The target was maleylacetoacetate isomerase from Alphaproteobacteria.

Target sequence: MTLFGYWRSSASYRVRIALALKGIDVNHVTVNLRDGLQKDAEHLLRNPQGFVPVLVIEDGTQLTQSMAILDYLDRKFPNPALLPEDPIFRSKLLAASLVIATDIHPIQNLSVLKYIRAEHGQDDGGVKNWAQHWISNGFTALEKTAQQYETPFLMTEVPSLFECCLIPQVYNARRFDVDMDQFPKLSAIDAACQEHSSFIAALPEHQADAP

Starting antibody Fv, numbered sequentially along each chain: VH: QVQLTESGPGLVAPSQSLSITCTVSGFSLTYLGIHWVRQPPGKGLEWLVVIKGSGEADYNSALKSRLSISKDNSKSQVFLKMNSLQTDDTAMYYCARFFFFNYWGQGTTLTVSS VL: DIELTQSPATLSVTPGDSVSLSCRASQSVKKNLHWYQQKSHESPRLLIKYASTPASGIPSRFSGSGSGTDFTLSINSVETEDFGMYFCQQERSSPFTFGGGTKLEIK

Structure prediction before any mutation:
């Protein structure tokens, strides 16, 4: 399998964590987002949205959308599971993960930040304030949810789909100087994950395409 | 079924060393840290040390010179050692999981007496 | 080290009374403060996490409030099973210190 990604992409990072947790080795190919290569004709043939990641499996099938890729990996390689079998717990874990993947990250991804800079006259401070606002709003809701459970990860005793999404979003939050002290349970989950080899191996700074 | 159980020597002479073990079940030491807390008879709780999932440790600064902590992830065991025991080290010794300590062992009593 | 000062040291009450226990930190711990109950011959039991969030299975008569340096545990209509020791603990920075405790006893 080949993963087309970028070291600092939050969505690529989600897939790297899941691969590491499942002990799966893949061929990594860089699509440099800083140089805009996600919009090159070759990559647009892989994904018309011009996003990373793209997972190409052995028969040449191209899978897009980090959440769909994680679902594929969890069904193809079920151990360790990223989602529980119980429909209610599964639904709640998926919902919390989708707060990150559908409500937080898309509204402050690279294309949106470029747009508000270009079309709404925002400088670096304005872009930073935009990202801080939406990250903090989403994390406020997730923190309240997480504090209702006394498990070390969201509803689980081991990392799940939620941590695959959370850890990249916390990394992004720190890049935008979000005060994580407001979110003590999310910070505790992040700290626990960062102690483990699977999460360390997936770190953006540990990727071959990191500067 | 998270469970923590302490075991130790019970009675130790002054100037000797303490070795106590926390045995855990229902979770992995590779992900989660274990804390030690003691309570002298009739007194409050004193945090001693944490060993993290990585094996790194943070010690109570007042006791750091006398404490060491280690673990064996495959045996689900955490080992606390304290040197140069004195009578005021007499206490109940607890191990606990997670920062807000939602799971505690039942404790093991240490008496330091000649 | 962050020192936690609990007051009063002892609180004598009749069942049915409402009480407040104070915990003051020597410097800000933000919301990283937890409350425990300890009855005789038992391990401590988590009551309140992150200053104000009740732990699982804790009766609704227990509540917590505060942030920064000043924290309060409130017990509305004390029951006979509530008598014992109450401790606060900060989790902001190592060492993760406990307060000296408040003894809640029958009048």
């Amino acid at each position: 399998m080949t993963l087309f990604g970028y070291w600092r992409s939050s969505a690529s990072y989600r897939v790297r964590i899941a691969l590491a947790l499942k002990g799966i080795d893949v061929n990594h190919v860089t699509v440099n987002l800083r140089d805009g290569l996600q919009k090159d004709a070759e990559h647009l043939l892989r994904n018309p949205q011009g996003f990373v990641p793209v997972l190409v499996i052995e028969d040449g099938t191209q899978l897009t959308q980090s959440m769909a890729i994680l679902d594929y990996l969890d069904r193809k390689f079920p151990n360790p599971a990223l989602l529980p079998e119980d429909p209610i717990f599964r639904s709640k874990l998926l919902a919390a993960s989708l707060v990150i993947a559908t409500d937080i990250h898309p509204i402050q991804n690279l294309s949106v930040l470029k747009y508000i800079r270009a079309e709404h006259g925002q400088d670096d401070g304005g872009v930073k304030n935009w990202a801080q606002h939406w990250i903090s709003n989403g994390f406020t809701a997730l923190e309240k949810t997480a504090q209702q459970y006394e498990t070390p990860f969201l509803m689980t005793e081991v990392p799940s789909l939620f941590e695959c999404c959370l850890i990249p979003q916390v990394y992004n939050a720190r890049r935008f100087d979000v005060d994580m002290d407001q979110f003590p349970k999310l910070s505790a989950i992040d700290a626990a994950c960062q102690e483990h080899s699977s999460f360390i191996a997936a770190l953006p700074e540990h990727q071959a395409d990191a500067p | 079924q998270v469970q923590l159980t302490e075991s130790g020597p019970g009675l130790v002479a002054p100037s000797q060393s303490l070795s106590i073990t926390c045995t855990v079940s229902g979770f992995s030491l590779t992900y989660l840290g274990i804390h030690w807390v003691r309570q002298p008879p009739g007194k409050g709780l004193e945090w001693l040390v944490v060993i993290k999932g990585s094996g790194e440790a943070d010690y109570n600064s007042a006791l750091k010179s006398r404490l060491s902590i280690s673990k064996d992830n495959s045996k689900s065991q955490v080992f606390l050692k304290m040197n140069s025991l004195q009578t005021d080290d007499t206490a109940m010794y607890y191990c606990a999981r997670f920062f807000f300590f939602n799971y505690w062992g039942q404790g093991t009593t240490l008496t330091v007496s000649s | 080290d962050i020192e936690l000062t609990q007051s009063p040291a002892t609180l004598s009450v009749t069942p049915g009374d409402s009480v407040s226990l104070s915990c003051r930190a020597s410097q800000s711990v933000k919301k990283n403060l937890h409350w425990y109950q300890q009855k005789s011959h038992e391990s401590p039991r988590l009551l309140i996490k992150y200053a104000s969030t009740p732990a699982s299975g804790i009766p609704s008569r227990f509540s917590g409030s505060g942030s920064g340096t000043d924290f309060t545990l409130s017990i509305n209509s004390v029951e006979t099973e509530d008598f014992g020791m109450y401790f606060c603990q900060q989790e902001r920075s190592s060492p993760f210190t406990f307060g000296g405790g408040t003894k809640l006893e029958i009048k």

All structures and changes in binding described here were predicted by computation, not measured.

The first candidate, VH p.Leu32Ile + VL p.Tyr50Lys, was predicted to impair binding severely. In the starting design, VH Leu32 in CDR-H1 rested against the target's Pro152, and VL Tyr50 in CDR-L2 lay across its Gln147, Pro184 and Lys185. The candidate could not be placed reliably on the target. A lysine near the target's Lys185 may have been repelled, but the two mutations could not be judged separately.

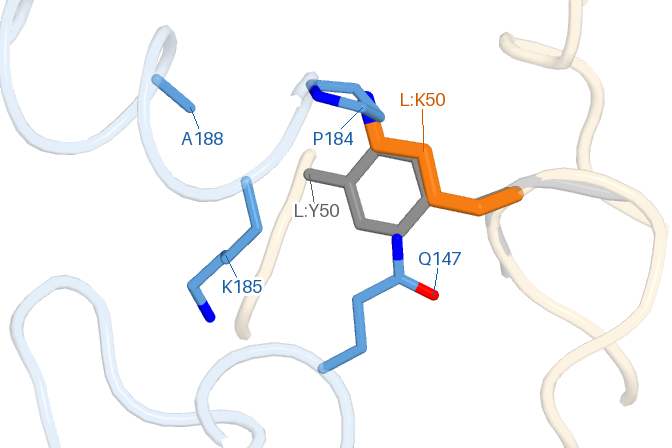
VL p.Tyr50Lys overlaid on the earlier complex near target Gln147, Pro184 and Lys185, with the old side chain gray, the new one orange and target residues blue. Each close-up shows one of several predicted models, with close polar atoms joined by dashes; a bond that most other predictions lack is treated as absent in the text.

VH p.Leu32Tyr + VH p.Asn102Lys ranked far lower than the starting design. VH Asn102 in CDR-H3 had formed a hydrogen bond with the backbone of the target's Glu150. Lysine might have been too long to reproduce that bond, or tyrosine too bulky beside the target's Pro152, but no dependable model of the complex emerged to show either.

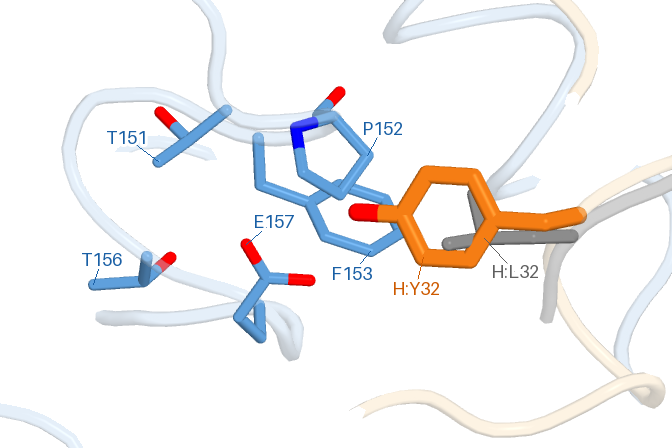
VH p.Leu32Tyr overlaid on the earlier complex near target Pro152, Phe153 and Glu157.

With VH p.Leu32Ile + VL p.Lys49Tyr, computed binding went down sharply. The framework residue VL Lys49 had made hydrogen bonds to the backbone of the target's Gln147 and Tyr149, and a salt bridge with its Glu150. Uncharged tyrosine could not supply that salt bridge. This was a plausible cost, although the binding geometry was uncertain and VH Leu32 had changed too.

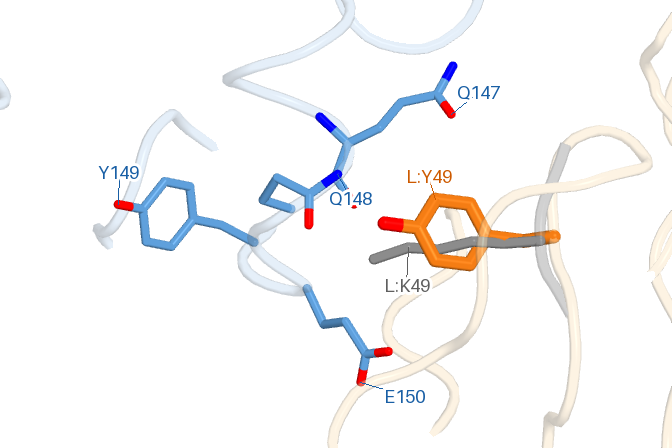
VL p.Lys49Tyr overlaid on the earlier complex near target Gln147, Tyr149 and Glu150.

VH p.Asn102Asp + VL p.Lys49Val was predicted to destabilize the complex greatly. Both original residues had engaged the target's Glu150, and no convincing arrangement was found without them. Removing a positive charge and adding a negative one near a glutamate was probably unfavorable. The starting design remained the best design so far.

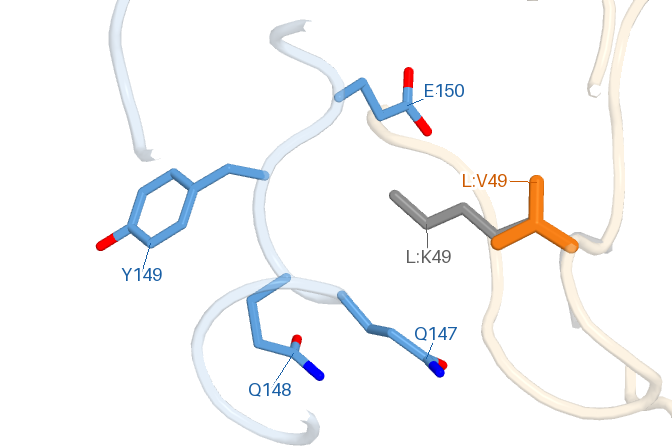
VL p.Lys49Val overlaid on the earlier complex near target Gln147, Tyr149 and Glu150.

VH p.Tyr31Phe + VH p.Ser54Lys was predicted to improve binding. In CDR-H1, VH Tyr31 had touched the target's Phe153, Val158, Pro159 and His196. Phenylalanine exchanged the Val158 contact for one with Phe199, suggesting that this largely nonpolar patch suited a ring without a hydroxyl. In CDR-H2, VH Lys54 kept the packing and backbone hydrogen bond with the target's Glu195 but lost serine's side-chain hydrogen bond. Its charge may have complemented the glutamate, though no salt bridge appeared. Elsewhere, VH Phe98 reached the target's Ala188, and VL Lys49 packed against its Glu150. Neither mutation could be credited alone, and both were carried forward in the best design so far.

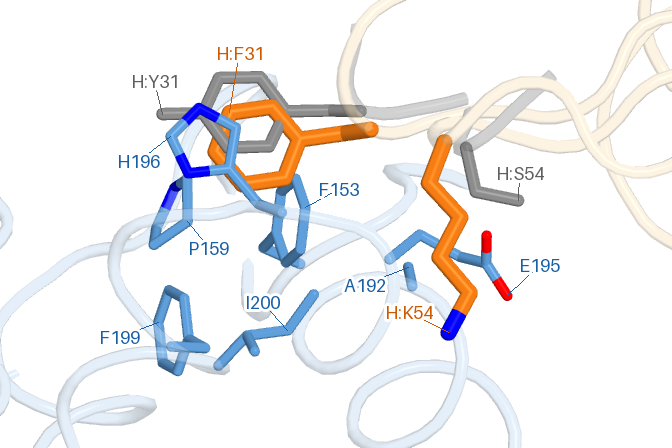
VH p.Tyr31Phe + VH p.Ser54Lys with target Phe153, Pro159, Glu195, His196 and Phe199.

The next candidate, VH p.Phe100Trp, ranked far lower than that design. VH Phe100 in CDR-H3 had leaned on the target's Glu150 and Lys185, whereas tryptophan kept only Lys185. Nearby VH Phe98 also lost its hold on the target's Pro152, Lys185 and Ala188. The larger ring apparently disturbed the fit of the loop.

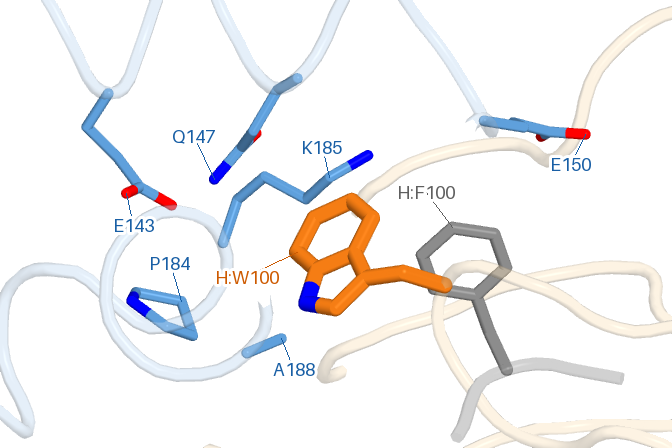
VH p.Phe100Trp with target Glu150, Lys185 and Ala188.

Computed binding fell steeply with VL p.Tyr50Gly + VL p.Ser56Asn. Glycine removed the ring that had covered the target's Gln147, Pro184 and Lys185, while asparagine replaced a CDR-L2 serine linked to its Glu150 by a backbone hydrogen bond. The lost ring seemed the likelier cause, but the complex was too uncertain to tell.

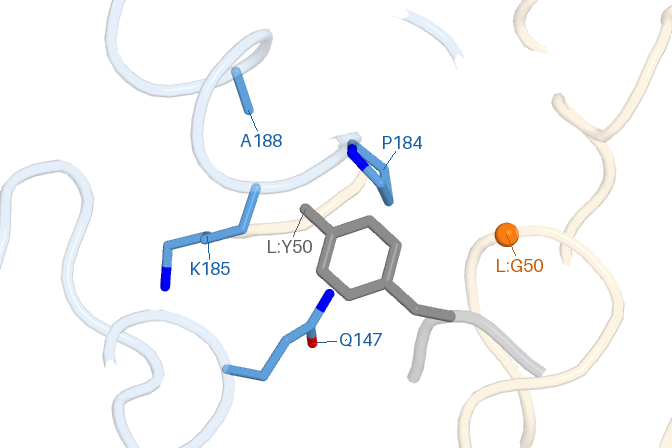
VL p.Tyr50Gly with target Gln147, Pro184 and Lys185.

VL p.Lys31Leu was predicted to stabilize the complex. VL Lys31 in CDR-L1 had made no lasting contact with the target, while leucine settled against the target's Pro184. Proline's ring offers a nonpolar surface, and covering it presumably outweighed the loss of the VL Lys30 salt bridge to the target's Asp181 and the VH Phe98 contact with its Ala188. This mutation joined the two retained VH mutations in the best design so far.

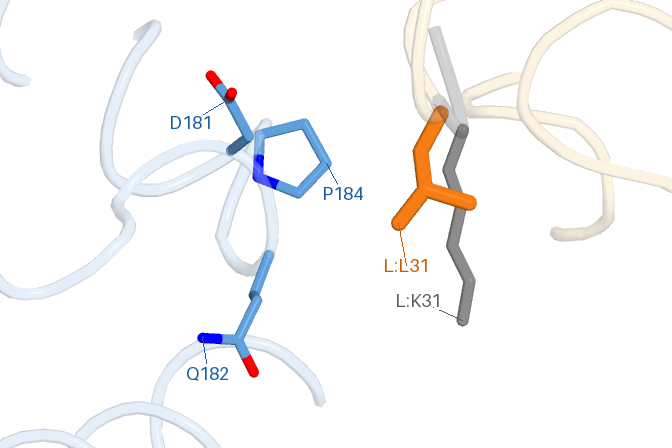
VL p.Lys31Leu with target Asp181, Gln182 and Pro184.

On that background, VL p.Tyr50Val was predicted to impair binding greatly. The model no longer settled on a trustworthy interface, and this time a single mutation was responsible. Valine, though nonpolar, was probably too short to span the target's Gln147, Pro184 and Lys185 as tyrosine had.

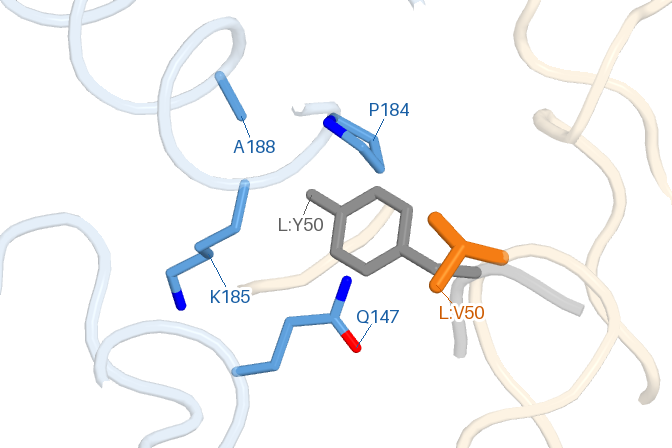
VL p.Tyr50Val with target Gln147, Pro184 and Lys185.

VH p.Phe31Tyr + VH p.Asn102His ranked lower than the best design so far. The restored tyrosine lost contact with the target's Phe199, and histidine packed against its Glu150 without asparagine's hydrogen bond to the backbone. CDR-H3 contacts also shifted: VH Arg97 and Phe99 replaced VH Phe98 on the target's Pro152, and contacts with its Lys185 and Ala191 were lost. VL Ser56 gained a hydrogen bond to the target's Glu150, apparently too little to compensate. The result fitted a preference for VH Phe31 without isolating it.

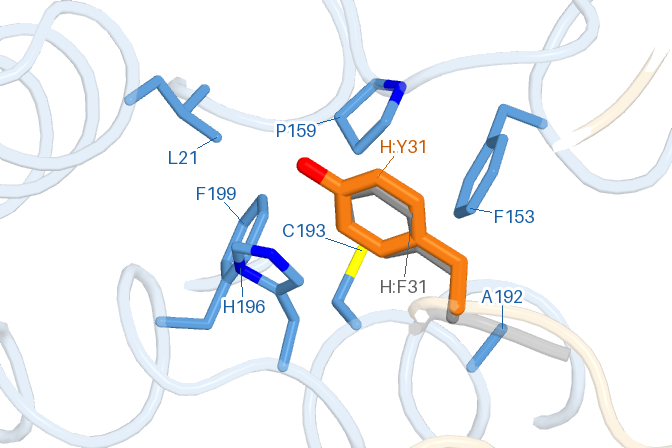
VH p.Phe31Tyr with target Phe153, Pro159, His196 and Phe199.

For VH p.Phe100Lys + VL p.Ala55Val, the drop in computed binding was large. No reliable complex was obtained. Lysine removed the ring lying against the target's Glu150 and Lys185 and may have repelled the latter. VL Ala55 in CDR-L2 had only grazed the target's Glu150, and the effect of enlarging it was unclear.

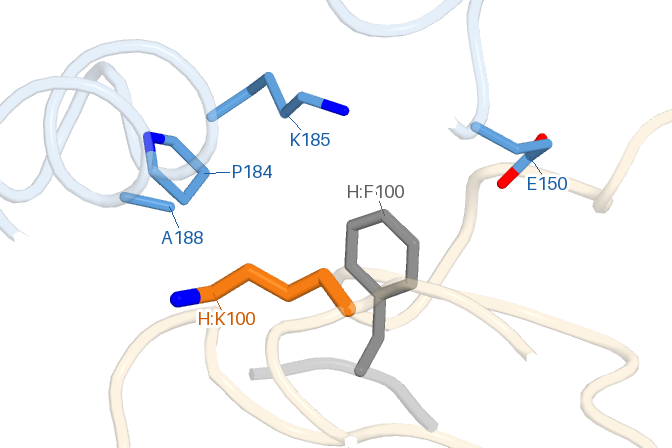
VH p.Phe100Lys with target Glu150, Pro184 and Lys185.

VH p.Leu32Val was predicted to destabilize the complex. Leucine had by now been touching both Pro152 and Phe153 of the target, but the shorter valine reached only Pro152. VH Phe31 slipped from the target's Phe199 to its Val158, and VH Phe98 left its Lys185. Leucine's shape seemed to matter as well as its length, in keeping with the earlier isoleucine and tyrosine candidates, although those carried other mutations.

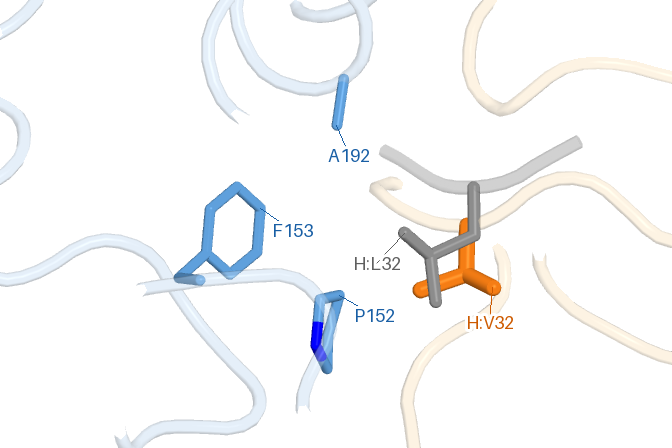
VH p.Leu32Val with target Pro152, Phe153 and Ala192.

VL p.Asn32Trp + VL p.Ala55Asn ranked much lower than the best design so far. In CDR-L1, VL Asn32 had merely brushed the target's Pro184, whereas tryptophan pressed against its Asp181, Pro184 and Ser187. VL Lys30 gained salt bridges to the target's Asp179 and Asp181, and VL Asn55 stayed as marginal as alanine. However, VH Leu32 lost the target's Phe153, and VH Phe98 lost its Pro152 and Lys185. The gains on the VL side may have come at the expense of VH packing.

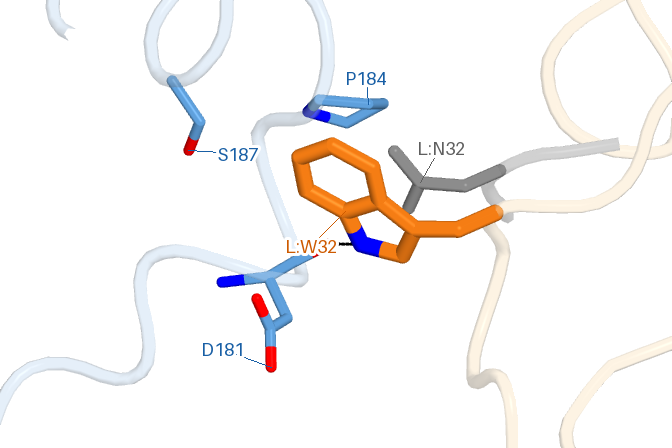
VL p.Asn32Trp with target Asp181, Pro184 and Ser187.

With VL p.Tyr50Ile, computed binding went down substantially. Isoleucine kept contact with the target's Gln147 and Pro184 but missed Lys185. VH Phe100 and Phe101 found new contacts, while VH Phe31, Leu32 and Phe98 lost the target's Phe199, Phe153 and Pro152, respectively. Together with the lysine, glycine and valine candidates, this suggested that tyrosine's broad ring helped seat the whole Fv.

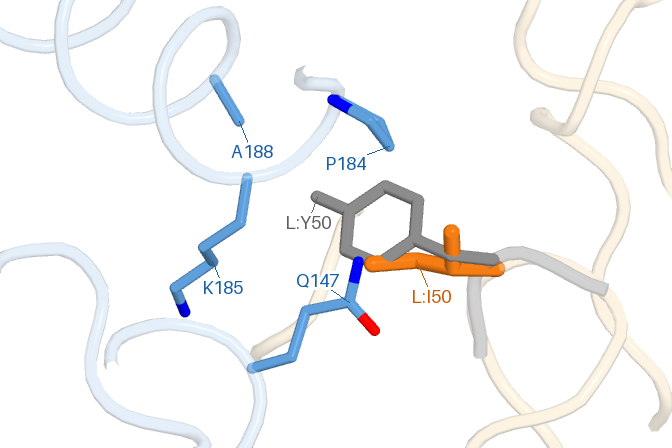
VL p.Tyr50Ile with target Gln147, Pro184 and Lys185.

The best design overall carried VH p.Tyr31Phe + VH p.Ser54Lys + VL p.Lys31Leu. It ranked far higher than the starting design, and its interface was predicted with confidence.

Final sequences: VH: QVQLTESGPGLVAPSQSLSITCTVSGFSLTFLGIHWVRQPPGKGLEWLVVIKGKGEADYNSALKSRLSISKDNSKSQVFLKMNSLQTDDTAMYYCARFFFFNYWGQGTTLTVSS VL: DIELTQSPATLSVTPGDSVSLSCRASQSVKLNLHWYQQKSHESPRLLIKYASTPASGIPSRFSGSGSGTDFTLSINSVETEDFGMYFCQQERSSPFTFGGGTKLEIK

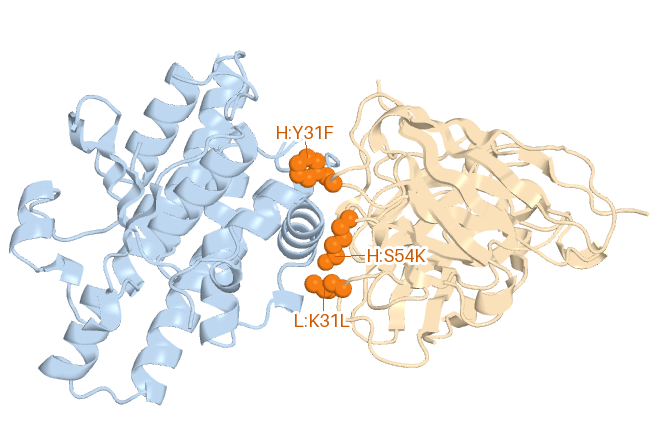
The whole final complex, with the target pale blue, the binder pale orange and the side chains that differ from the start as orange spheres.

Against this target, the predictions favored well-fitted nonpolar packing in two areas. Around the target's Pro184 and Lys185, they favored tyrosine at VL 50, phenylalanine at VH 100 and leucine at VL 31. Around its Pro152, Phe153 and Phe199, they favored leucine at VH 32, supported by VH Phe98, and phenylalanine at VH 31, which was favored together with lysine at VH 54 beside the target's Glu195. The target's Gln147 to Glu150 stretch appeared to suit a positive charge at VL 49 and a compact hydrogen-bonding side chain at VH 102, though these positions were changed only in pairs with another mutation. The predictions argued against replacing the ring of VL Tyr50, shortening VH Leu32, enlarging VH Phe100, and adding contacts at the edge of the interface at the cost of the existing VH packing.